Scientist: What is the target?

Colleague: A helix-turn-helix transcriptional regulator from Clostridia, or possibly one domain of it. The site is a largely helical surface, with hydrophobic side chains bordered by charged ones.

Scientist: Here is the target sequence: MLRNVIYALTSRSFLEYAIANGGKAMEVIEYIKQTMKEEGVTQMELGRRTGLTRQSVFDVLTRANPNFNTVRRIFNALDRDIDIRKKDGGELDIDKNSLYAVFEREAPGFGKLKAILEAMGYEFQYVRK

And here is the starting design, a 93-residue minibinder: DDDDDDDEELEEIERKLMQLIAMLAETPMTKENYRRIRRMIRRLRKELAAVSRRQKSRRHRRRRRFVGLVLKVIEVVAEHKYRRYRRRQRRRQ

How do they meet?

Colleague: The binder's helix 3 runs from target L15 and I19, past I116 and M120, to the loop around D93. Its helix 1 reaches target S11, A119 and M120. All structures and outcomes here are computed predictions, and none is measured.

Scientist: Binder E14 in helix 1 grazes target L15, while F66 in helix 3 rests against F14, L15, A18, I19, K112 and I116. If I introduce E14Q/F66D, what happens to binding?

Colleague: Predicted binding stays put. Q14 brushes target L15, E16 and I19, and D66 keeps only I19 and K112, forming a salt bridge with the lysine. The pose shifts, and binder V73 and I74 lose I116 and M120 respectively. The bridge may offset lost packing, but the edits' effects can't be separated. The starting design remains the current lead.

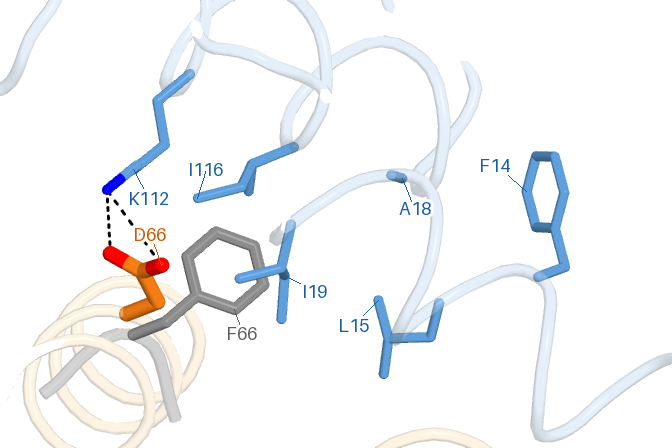
F66D near target F14, L15, A18, I19, K112 and I116, with the old side chain gray, the new one orange and target residues blue. Only one of the repeated predictions is pictured each time, with dashes for its possible hydrogen bonds; the description keeps to bonds found in a majority of the models.

Scientist: Binder K72 in helix 3 sits near a like charge, target R105. Would K72P be an upgrade?

Colleague: No, a large predicted downgrade. P72 touches target V102, but binder V73 loses I116 and K81 loses its salt bridge to D93. Proline lacks the backbone NH that a helix needs, so distortion probably outweighs any relief from repulsion.

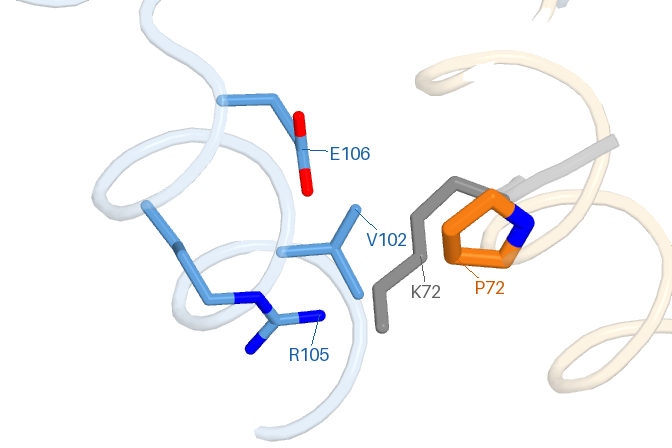
K72P with target V102, R105 and E106.

Scientist: Binder E11 in helix 1 just reaches target R12. Is E11D favourable or unfavourable?

Colleague: Neither; it looks neutral in the prediction. D11 forms a salt bridge with R12, but such pairs at an interface's edge compete with water and often add little. The edit isn't kept.

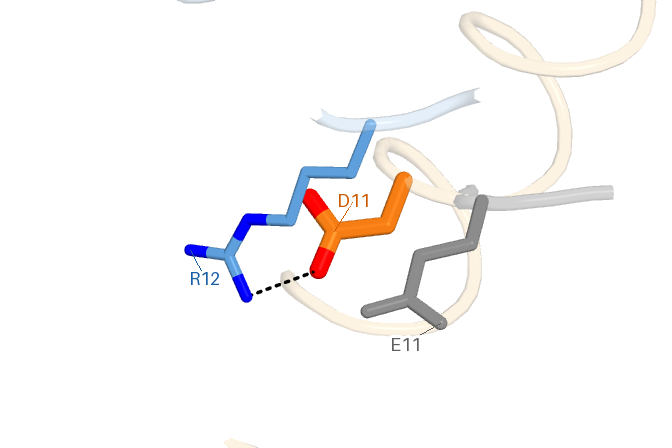
E11D with target R12.

Scientist: Binder A25 in helix 1 has no steady target contact. Can I order A25R without worrying about losing binding?

Colleague: Yes, binding is predicted to improve. R25 lies against target M120 and hydrogen-bonds to the backbone of A119. Arginine seems to suit this spot because its long stem can pack while its tip donates to a carbonyl. This mutant becomes the current lead.

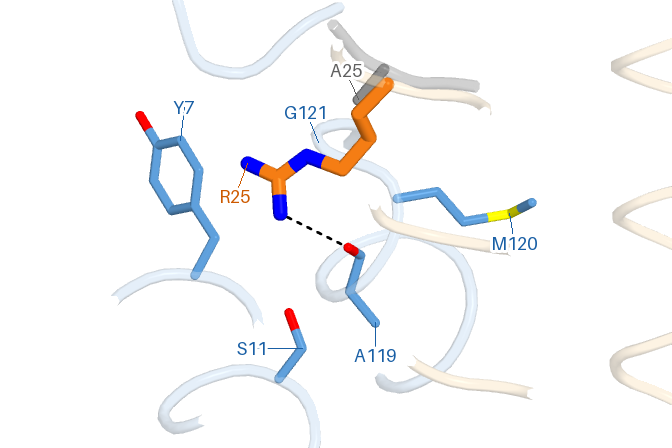
A25R with target Y7, S11, A119, M120 and G121.

Scientist: Binder M18 in helix 1 contacts target S11. True or false: M18L would cost some binding.

Colleague: False; predicted binding is retained. L18 touches S11 and L15, and binder K81 gains packing on D93. One medium-sized hydrophobic side chain seems as good as the other, so the current lead keeps methionine.

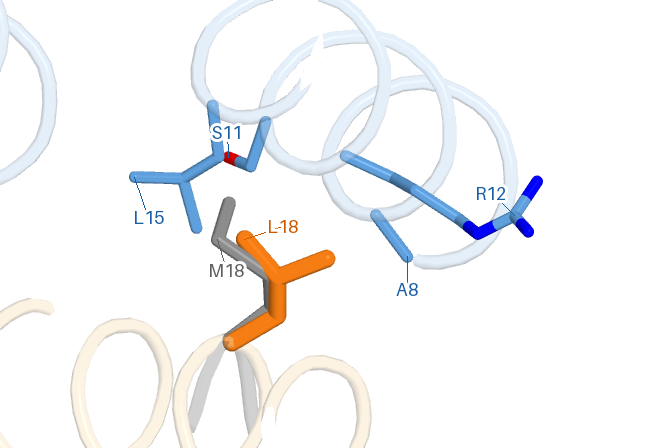
M18L with target A8, S11, R12 and L15.

Scientist: Binder R62 in helix 3 makes no lasting contact with the target. Is R62E bad news?

Colleague: Neither good nor bad, by the prediction. E62 makes none either, which probably explains why reversing the charge matters so little. We keep R62.

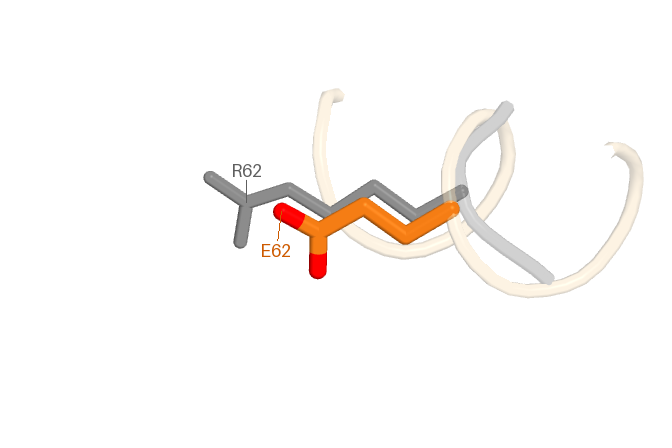
R62E, with no target residue close enough to be drawn.

Scientist: Binder R25 has its hydrogen bond to target A119 and its packing on M120. What happens with R25L?

Colleague: Predicted binding decreases. L25 still meets M120 but cannot form the hydrogen bond, and binder I21 loses M120. Hydrophobic contact alone seems insufficient here.

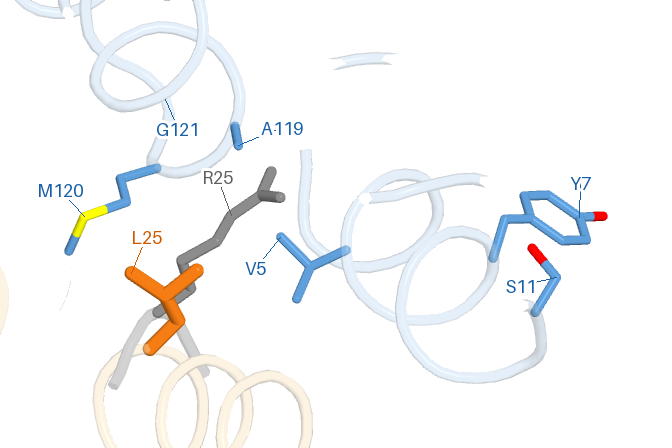
R25L with target V5, Y7, S11, A119, M120 and G121.

Scientist: Binder I74 in helix 3 also leans on target M120. Suppose someone swapped in I74K. Is that an upgrade?

Colleague: No, a severe predicted downgrade. The mutant has no reliable placement on the target, so there are no new contacts to describe. Burying a charge against methionine is a likely problem.

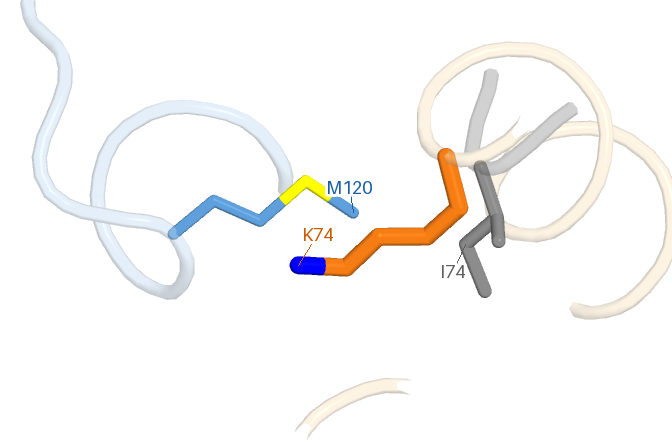
I74K with target M120.

Scientist: In the current lead, binder F66 covers target L15, A18, I19, K112 and I116. Is F66I favourable or unfavourable?

Colleague: Unfavourable, as modelled. I66 gives up L15 and A18, while binder V73 loses I116 and I74 loses M120. Lost packing can't be the whole story, since the F66D mutant loses more and holds level. That one has a salt bridge and a second edit, so isoleucine may simply shrink the contact without compensation.

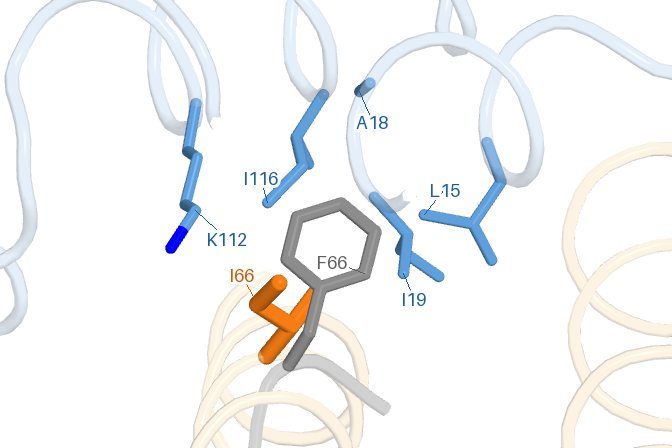
F66I with target L15, A18, I19, K112 and I116.

Scientist: In helix 3, binder R63 now only skims target I19, and V70 sits against I116. Can I order R63W/V70A without losing binding?

Colleague: Yes, the prediction is that binding improves. W63 has no steady target contact, A70 still meets I116, and binder R84 loses its salt bridge to E91 and its hydrogen bond to the L92 backbone. These contacts don't explain the gain. Alanine favors helices more than valine does and may let this one sit closer, but neither edit can take the credit alone. Both enter the current lead.

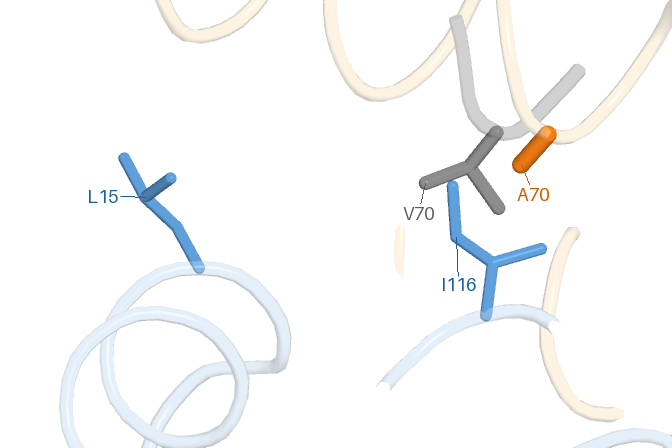
V70A with target L15 and I116.

Scientist: So binder A70 now rests on target I116. True or false: A70M would cost binding.

Colleague: True, binding is predicted to fall. M70 reaches target F14 as well as I116, and binder R84 regains its bridge to E91. The loss despite added contacts suggests that a long side chain crowds this spot.

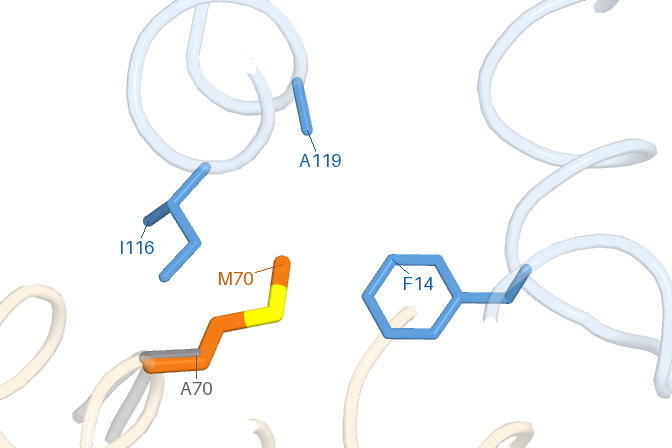
A70M with target F14, I116 and A119.

Scientist: Binder L69 in helix 3 nestles against target E106, P108 and I116. Is L69P bad news?

Colleague: Yes, the prediction is bad news. P69 retains only a faint touch on I116. It probably both removes useful packing and strains the helix.

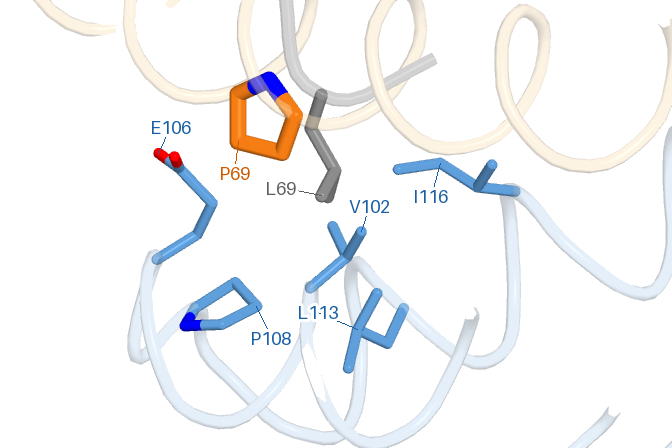
L69P with target V102, E106, P108, L113 and I116.

Scientist: Binder V73, a turn further along, contacts target I116 and M120. If I introduce V73I, what happens?

Colleague: Computed binding is essentially unchanged. I73 keeps both and also reaches target F103. There appears to be room for the extra carbon but little reward, so V73 stays.

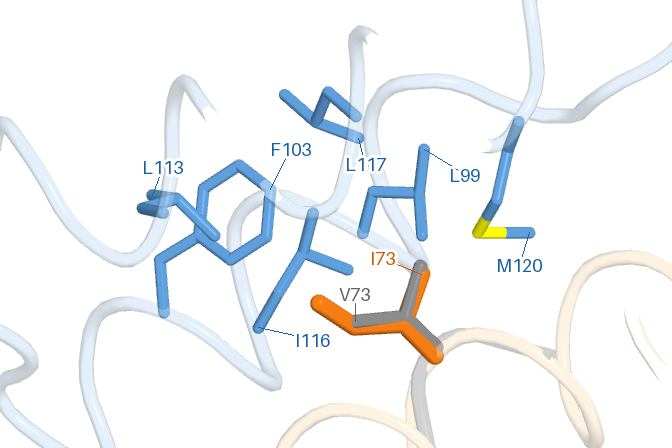
V73I with target L99, F103, L113, I116, L117 and M120.

Scientist: In the current lead, binder M18 lies against target F14. Would M18L be an upgrade in this setting?

Colleague: No, the prediction is more of a wash. L18 has no steady target contact, while binder H80 picks up D93. Position 18 changes partners between designs, which suggests a loose, peripheral role. Methionine stays.

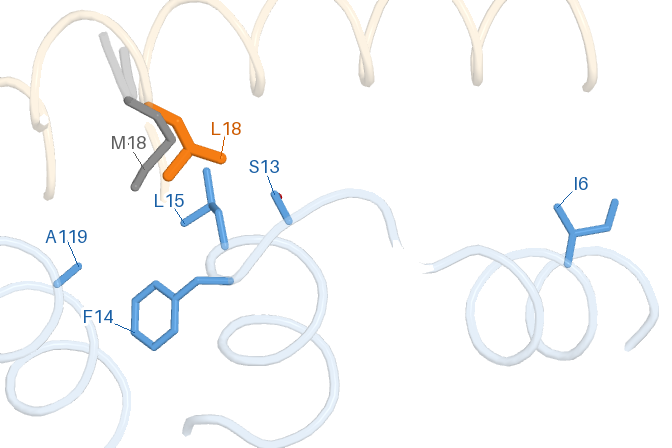
M18L with target I6, S13, F14, L15 and A119.

Scientist: Binder R25 still bonds to the target's A119 backbone and rests on M120. With R63W/V70A present, is R25L favourable or unfavourable?

Colleague: Predicted to be unfavourable. L25 keeps M120 without the hydrogen bond, and this time binder I21 loses A119. A new bond from binder H80 to the D93 backbone evidently doesn't compensate. Losing in both settings strengthens the case for arginine's polar tip.

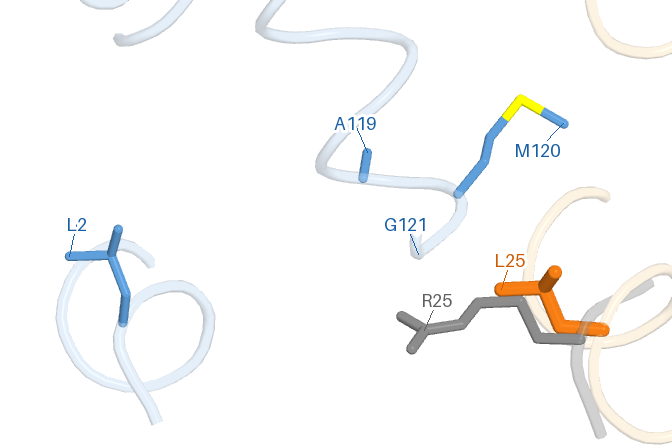
R25L with target L2, A119, M120 and G121.

Scientist: Binder I74 remains against target M120. Can I order I74R without worrying?

Colleague: No, predicted binding drops sharply, and no dependable bound arrangement emerges. Arginine fares like lysine, so this position probably needs to stay hydrophobic, even though arginine at 25 gets along with the same methionine.

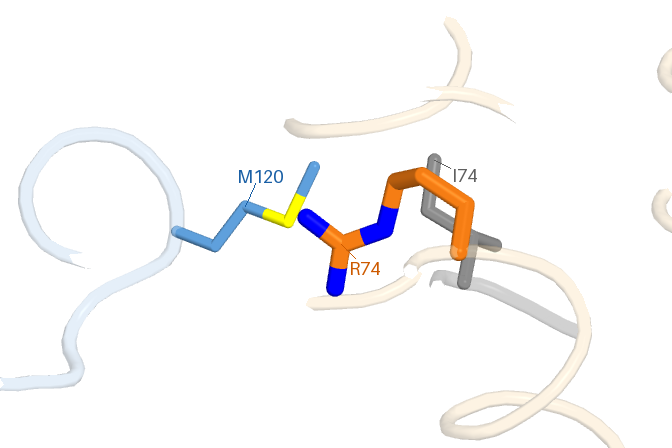
I74R with target M120.

Scientist: Binder H80 in helix 3 touches target I94 and D95. True or false: H80D would cost binding.

Colleague: False; it is predicted to gain binding. D80 keeps both contacts and hydrogen-bonds to the backbone of D95, while binder V77 gains target Y122. A short carboxylate may be well placed to accept from a backbone NH, despite the acidic neighbours. Histidine makes a bond to that backbone in the starting design, though, so the bond may be only part of the reason. This mutant is now the current lead.

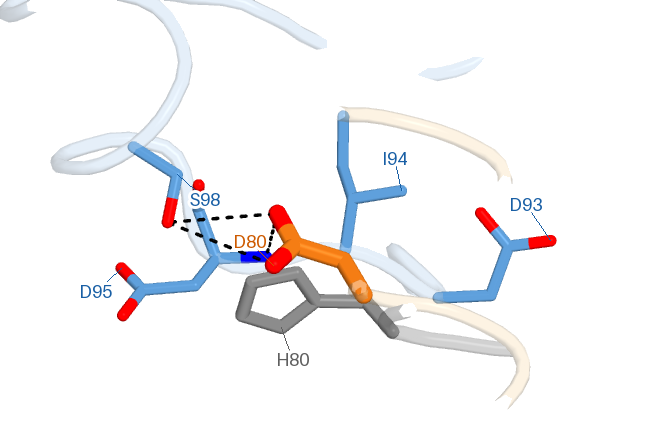
H80D with target D93, I94, D95 and S98.

Scientist: In helix 1, binder L10 has no steady target contact, and R25 holds target A119 and M120. Is L10V/R25Y bad news?

Colleague: Yes, predicted binding is weaker. V10 makes no steady contact either. Y25 meets target L2 and M120 but lacks the bond to A119, and binder V77 loses Y122. That fits the R25L results, although L10V could contribute.

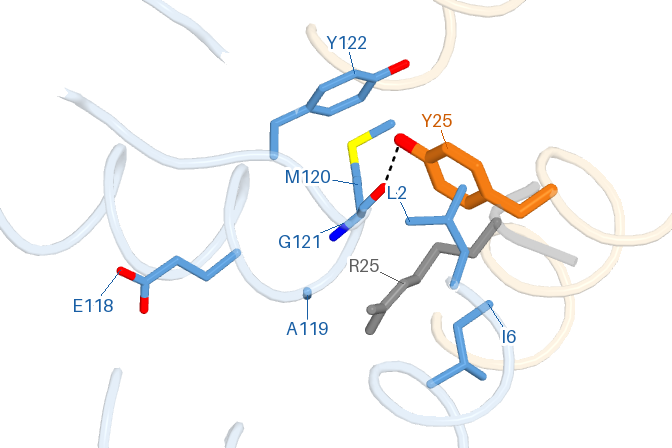
R25Y with target L2, I6, E118, A119, M120, G121 and Y122.

Scientist: Which design comes out best overall?

Colleague: The one carrying A25R/R63W/V70A/H80D. It is predicted to bind far better than the start, with a confidently modelled interface. Its sequence is: DDDDDDDEELEEIERKLMQLIAMLRETPMTKENYRRIRRMIRRLRKELAAVSRRQKSRRHRRWRRFVGLALKVIEVVAEDKYRRYRRRQRRRQ

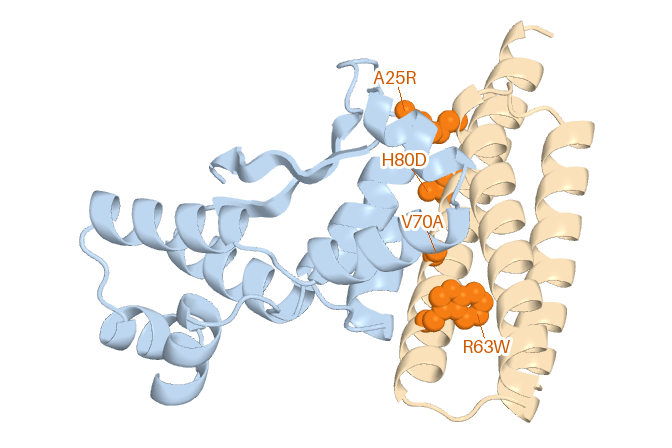
The final complex, with the target pale blue, the binder pale orange and the side chains that differ from the start as orange spheres.

Scientist: What does this target want from a binder?

Colleague: The predictions favor an unbroken helix 3 presenting a hydrophobic face to target I116, M120 and their neighbours. On the binder, that means phenylalanine at 66, leucine at 69, a small residue at 70, valine or isoleucine at 73, and isoleucine at 74. Binder I21, V76 and V77 extend that face, though none is varied here.

Around it, they favor polar groups that reach the target's backbone: binder R25 to A119 and D80 to D95, with K81 and R84 engaging target D93. Binder positions 11, 18 and 62 tolerate the edits tried, and W63 has no clear role.

They disfavor proline at 69 or 72, positive charge at 74, methionine at 70, isoleucine at 66, and side chains at 25 that give up the backbone hydrogen bond.